User: What is the target?

Reply: It is the ligand-binding domain of a bacterial AsnC/Lrp-type transcription regulator.

User: Where would this nanobody sit on it?
Target: MATKAYILIKVKAGRTKDVLQALKRLAGVEQAHSCFGRPDIIMFITVGDERALSDVVITKIHQVEGVEETDTHIVADT
Starting nanobody: QVQLVESGGGLVQPGGSLRLSCAASGIDIKNAVLGWYRQAPGKQRELVARSISDDNLDYADSVKGRFTISRDNDKSTVYLQMNSLKPEDTAVYYCNILYSVGSPSRYRRSWGQGTQVTVSS

Reply: The site spans a helix bearing Val57, Ile58, Thr59, His62 and Gln63, a loop with Glu65 and Val67, and an acidic strand from Glu68 to Ile74. Structures and binding changes alike are computed predictions, not measurements.

Numbering is sequential along each chain. Replacements are always in the nanobody, and the partners they contact are the target's.

User: The first round is R50L+S105D. Arg50 in CDR2 rests on Thr59 and hydrogen-bonds to Gln63, while Ser105 in CDR3 bonds to Asp71 and, backbone to backbone, Thr72. Does this enhance binding?

Reply: No, it reduces predicted binding. Leu50 only grazes Gln63, which bonds to the nanobody's Tyr37 instead. Asp105 holds Thr72, but the nanobody's Arg106 loses its salt bridge to Asp71. Removing Arg50 or adding an acid beside an acidic strand could be responsible.

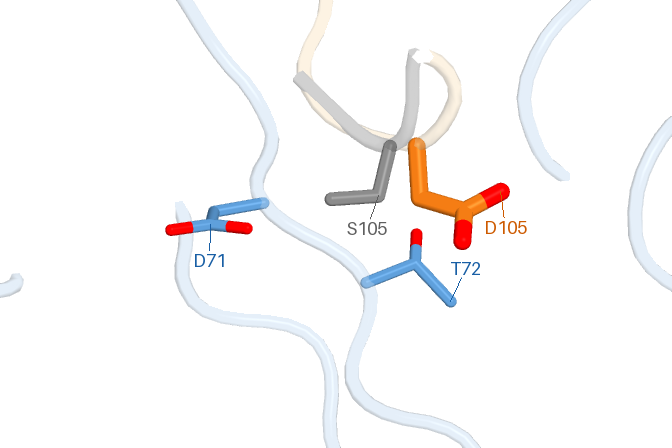
S105D beside target Asp71 and Thr72, with the old side chain gray, the new one orange and target residues blue. Throughout, dashed lines are the polar contacts of just the one model drawn; some don't hold up in repeat predictions, and the text doesn't count them.

User: Any binding benefit from R50A+L98Y? Besides Arg50, this replaces CDR3's Leu98, which lies against Ile58 and His62.

Reply: No predicted benefit, no harm. Ala50 has no lasting contact, while Tyr98 hydrogen-bonds to Thr70 and the Val57 backbone, possibly offsetting that loss.

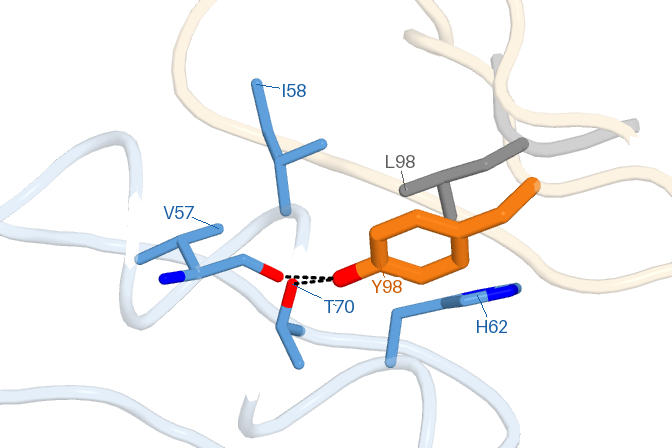
L98Y with target Val57, Ile58, His62 and Thr70.

User: Is S105F, replacing the serine that bonds to Asp71 and Thr72, an improvement over the running best?

Reply: No, it's predicted to be on par. Phe105 keeps the backbone bond and leans on Thr72 and Ile74, perhaps an even trade for the Asp71 bond.

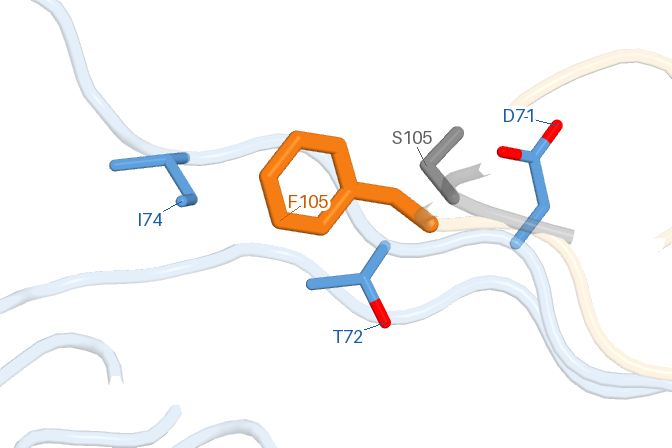
S105F with target Asp71, Thr72 and Ile74.

User: Tyr107 in CDR3 covers Val57, Ile58 and His62 and pairs with the Thr70 backbone. Should I expect Y107N to leave binding intact, or change it?

Reply: Expect it to stay intact. Asn107 retains only the backbone bond, and Arg106 lets go of Asp71. The ring appears dispensable here.

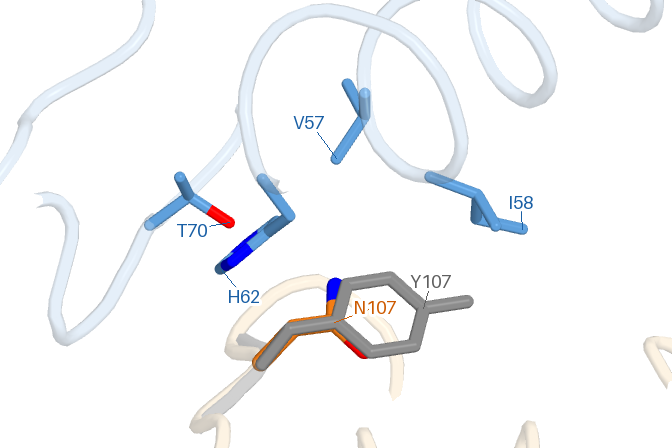
Y107N with target Val57, Ile58, His62 and Thr70.

User: Estimate whether L98T+R106N improves, impairs or maintains binding. Leu98 touches Ile58 and His62, and CDR3's Arg106 forms salt bridges with Glu69 and Asp71.

Reply: It likely impairs binding severely. No reliable bound arrangement emerges. Losing hydrophobic cover on the helix, charge pairing on the strand, or both could explain it.

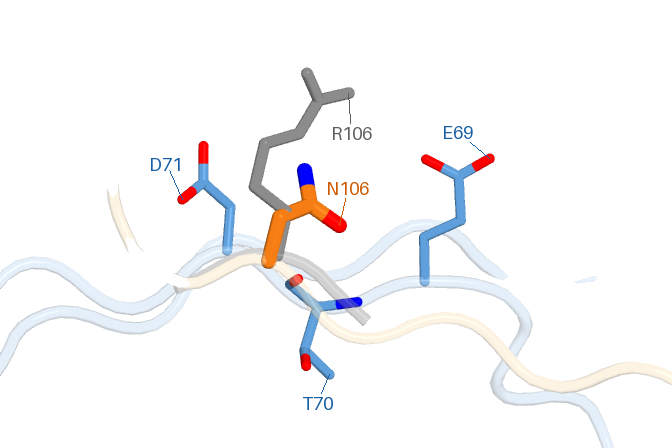
R106N with target Glu69, Thr70 and Asp71.

User: Asn56 in CDR2 has no consistent target contact. Does N56S enhance binding?

Reply: No, predicted binding is unaltered. Ser56 also stays clear, so the position probably contributes little.

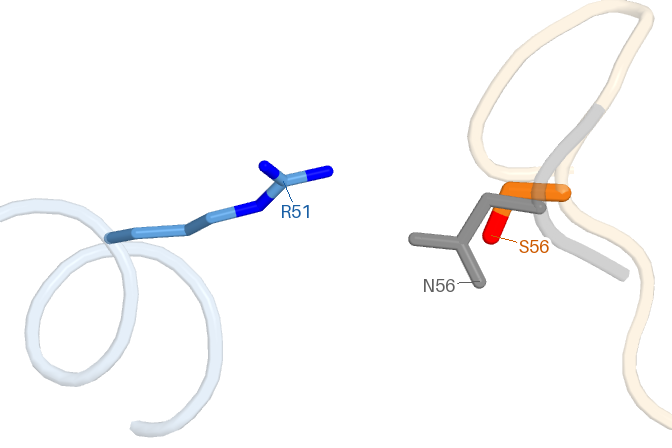
N56S with the target's Arg51.

User: Any benefit from Y107M+R108F? Tyr107 lies on the helix, and CDR3's Arg108 rests against Glu69 in a salt bridge.

Reply: Neither benefit nor harm is predicted. Met107 keeps Ile58, His62 and the Thr70 bond. Phe108 still touches Glu69, but that salt bridge goes, as does Arg106's to Asp71. Neither seems essential in this setting.

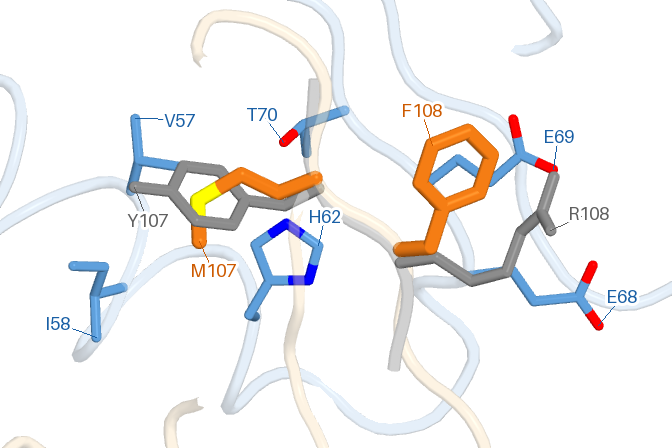
Y107M+R108F with target Val57, Ile58, His62 and Glu68 to Thr70.

User: Is L98F+Y107S an improvement? Both original side chains touch Ile58 and His62.

Reply: No, it's a large predicted step backward. The nanobody shifts, with Phe98 meeting His62 and Val67 and Ser107 keeping just its Thr70 bond. Arg50 slips off Thr59, and the nanobody's Arg109 stops resting on His62. Each position tolerates other replacements, so disturbing both helix contacts together may be the problem.

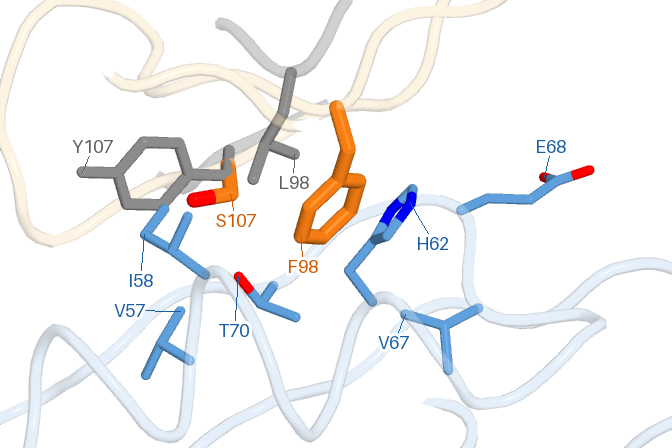
L98F+Y107S with target Val57, Ile58, His62, Val67, Glu68 and Thr70.

User: Should I expect R50Y+R108V to change binding? One arginine holds Thr59 and Gln63, the other Glu69.

Reply: Yes, for the worse, by prediction. Tyr50 merely brushes Thr59, and Tyr37 takes over the Gln63 bond. Val108 touches Glu69 without a salt bridge. Since Phe108 is tolerated without one, Arg50 looks the likelier loss, though neither is isolated.

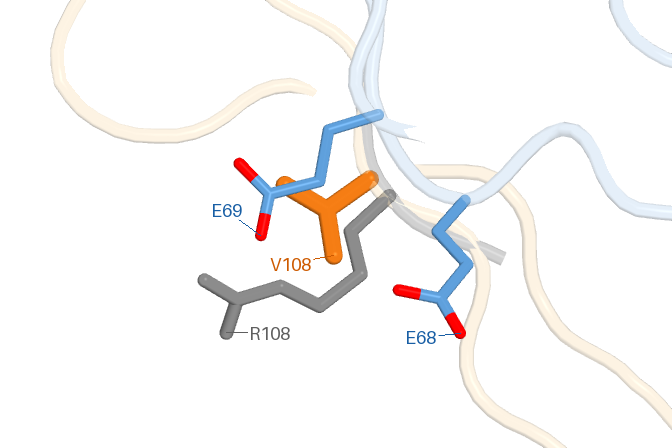
R108V with target Glu68 and Glu69.

User: Estimate the effect of S105F+Y107H. Ser105 bonds to Asp71 and Thr72, and Tyr107 spans the helix and Thr70.

Reply: It likely improves binding, and becomes the running best. Phe105 lies on Thr72 and Ile74, His107 touches His62, and both keep their backbone bonds, while Arg106 releases Asp71 from its salt bridge. S105F alone is neutral, suggesting that the smaller ring at 107, or the combination, helps.

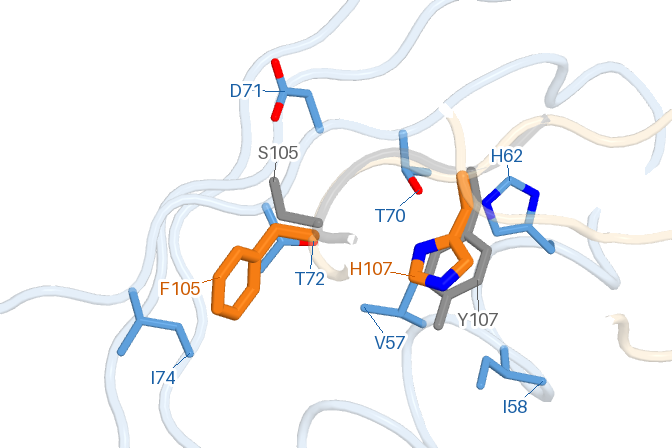
S105F+Y107H with target Val57, Ile58, His62, Thr70 to Thr72 and Ile74.

User: On that design, does R50G+R109F enhance binding? Arg50 holds Thr59 and Gln63. CDR3's Arg109 rests on His62, bonds to its backbone and pairs with the Glu68 backbone.

Reply: No, it sharply reduces predicted binding. Gly50 loses touch with the target. Phe109 keeps the Glu68 bond and presses on His62, Val67 and Glu68, while His107 leaves His62. The ring may crowd this spot, or glycine may loosen the nanobody's hold on the helix.

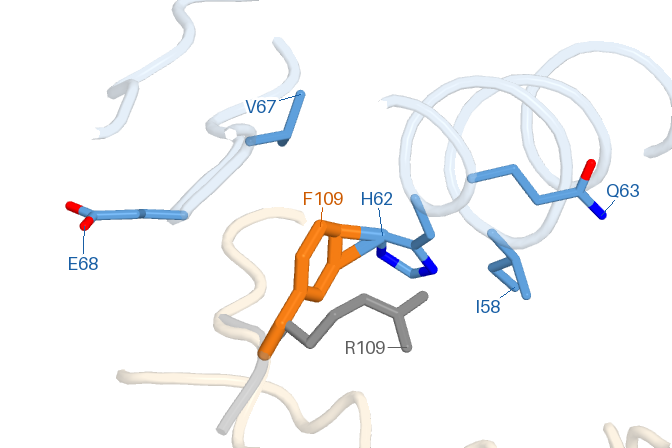
R109F with target Ile58, His62, Gln63, Val67 and Glu68.

User: Any benefit from L98S+R106G? Leu98 covers Ile58 and His62, while Arg106 pairs with Glu69 and lies against Asp71.

Reply: None. It's a major predicted liability, leaving no dependable model of the complex. As with L98T+R106N, shrinking both side chains probably strips support from helix and strand together.

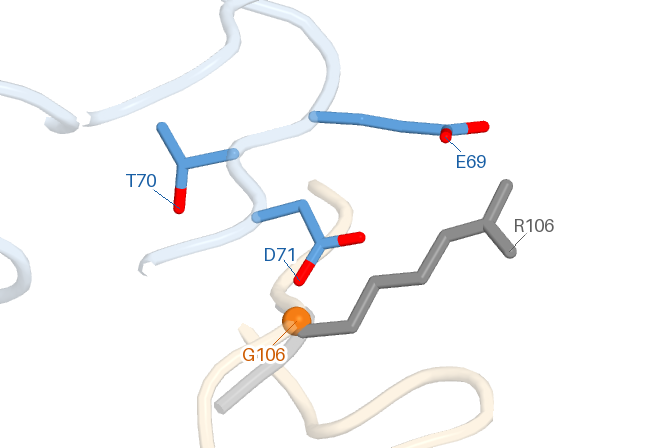
R106G with target Glu69, Thr70 and Asp71.

User: Is R109L, replacing the arginine at His62 and Glu68, an improvement over the running best?

Reply: Yes, a predicted improvement, and it carries forward. Leu109 keeps only the Glu68 backbone bond, and His107 also comes off His62. These contacts don't explain the gain, though a shorter, uncharged side chain may let the strands settle together.

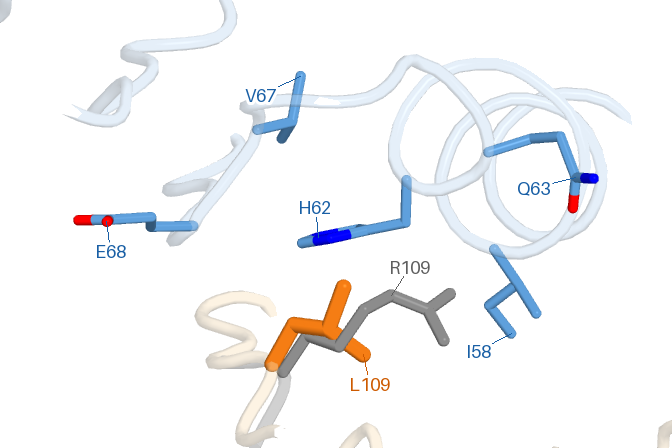
R109L with target Ile58, His62, Gln63, Val67 and Glu68.

User: Should I expect V33L+R106Y to leave binding intact? Val33 in CDR1 touches Ile58, and Arg106 engages Glu69 and Asp71.

Reply: No, expect a change for the worse. Leu33 stays on Ile58, and Tyr106 hydrogen-bonds to Glu69 while lying along Glu69 to Asp71. His107 regains His62, but Arg50 loses Thr59 and Gln63. Added bulk at either position may nudge CDR2 off the helix.

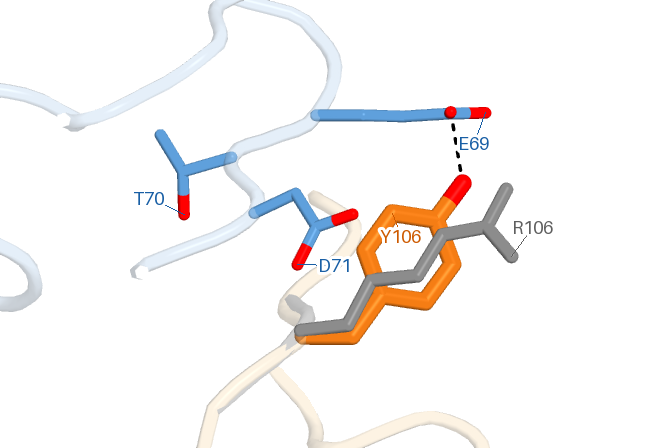
R106Y with target Glu69, Thr70 and Asp71.

User: Estimate what R106H does alone, given that arginine's salt bridge to Glu69 and contact with Asp71.

Reply: It likely maintains binding. His106 touches both acids and hydrogen-bonds to Glu69, apparently an adequate substitute for the salt bridge. The running best keeps arginine.

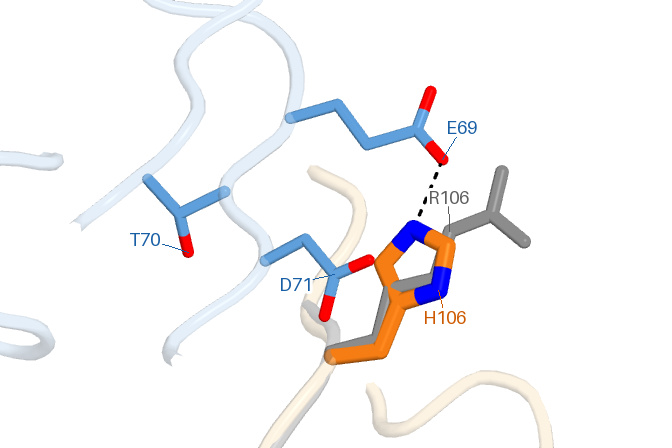
R106H with target Glu69, Thr70 and Asp71.

User: Does F105L+H107L enhance binding? Phe105 bonds to Thr72 and leans on it and Ile74, while His107 has only its Thr70 backbone bond.

Reply: Yes, it enhances predicted binding, giving a new running best. Both backbone bonds persist, and Leu105 touches Thr72 but not Ile74. No new contact accounts for the gain. Moderately sized hydrophobic side chains may simply suit this strand pairing.

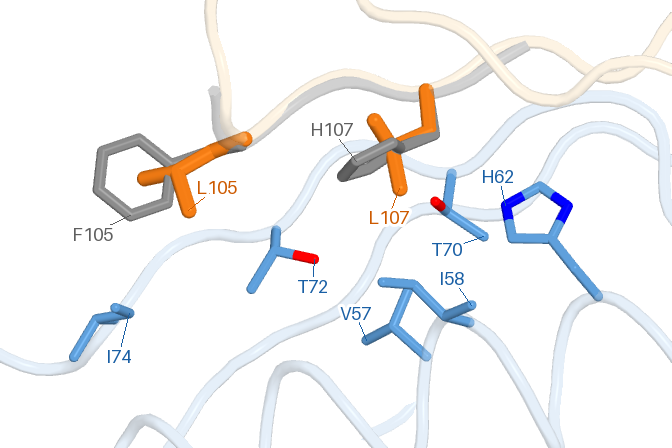
F105L+H107L with target Val57, Ile58, His62, Thr70, Thr72 and Ile74.

User: Any benefit from L105F+L109W? Leu105 rests on Thr72 and pairs with its backbone, and Leu109 pairs with Glu68's.

Reply: None. It's predicted to be a serious liability. Phe105 reaches Ile74 again, and Trp109 keeps the Glu68 bond while pressing on and hydrogen-bonding to His62. Phe105 is tolerated in earlier designs, so suspicion falls on tryptophan's bulk, despite its extra contacts.

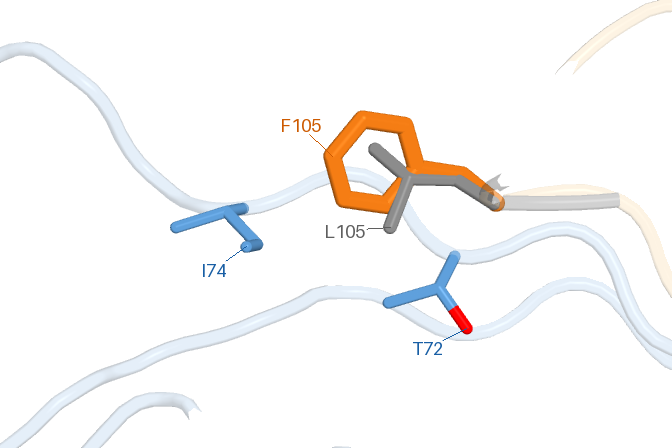
L105F with target Thr72 and Ile74.

User: Which design is best overall?

Reply: The one carrying S105L+Y107L+R109L relative to the start. Its predicted binding is far better, and its interface is modelled with confidence.
Final nanobody: QVQLVESGGGLVQPGGSLRLSCAASGIDIKNAVLGWYRQAPGKQRELVARSISDDNLDYADSVKGRFTISRDNDKSTVYLQMNSLKPEDTAVYYCNILYSVGSPLRLRLSWGQGTQVTVSS

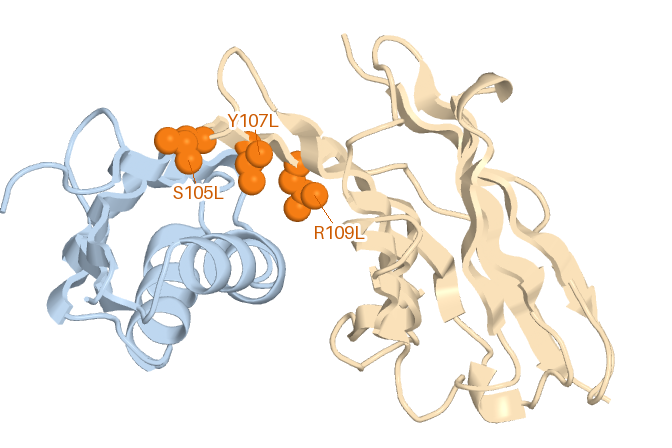
The final complex, with the target pale blue, the nanobody pale orange and side chains differing from the start as orange spheres.

User: What does this target want from a binder?

Reply: The predictions favor a CDR3 running along the target's strand, with nanobody positions 105, 107 and 109 making backbone bonds to Thr72, Thr70 and Glu68. Leucine suits all three. Between them, Arg106 and Arg108 face Glu69, although histidine can serve at 106 and phenylalanine is tolerated at 108 alongside Met107.

On the target's helix, the predictions favor hydrophobic cover for Ile58 from the nanobody's Val33, Ile52 and Leu98, the last also meeting His62. Arg50 reaches Thr59 and Gln63, and its removal is harmless only alongside Tyr98. The nanobody's framework Arg45 adds contact with Glu65.

They disfavor shrinking 98 and 106 together and pairing Phe98 with Ser107. Large aromatics at 109 and an acid at 105 also look risky, though each appears only with another replacement. Extra contacts alone do not reliably improve predicted binding.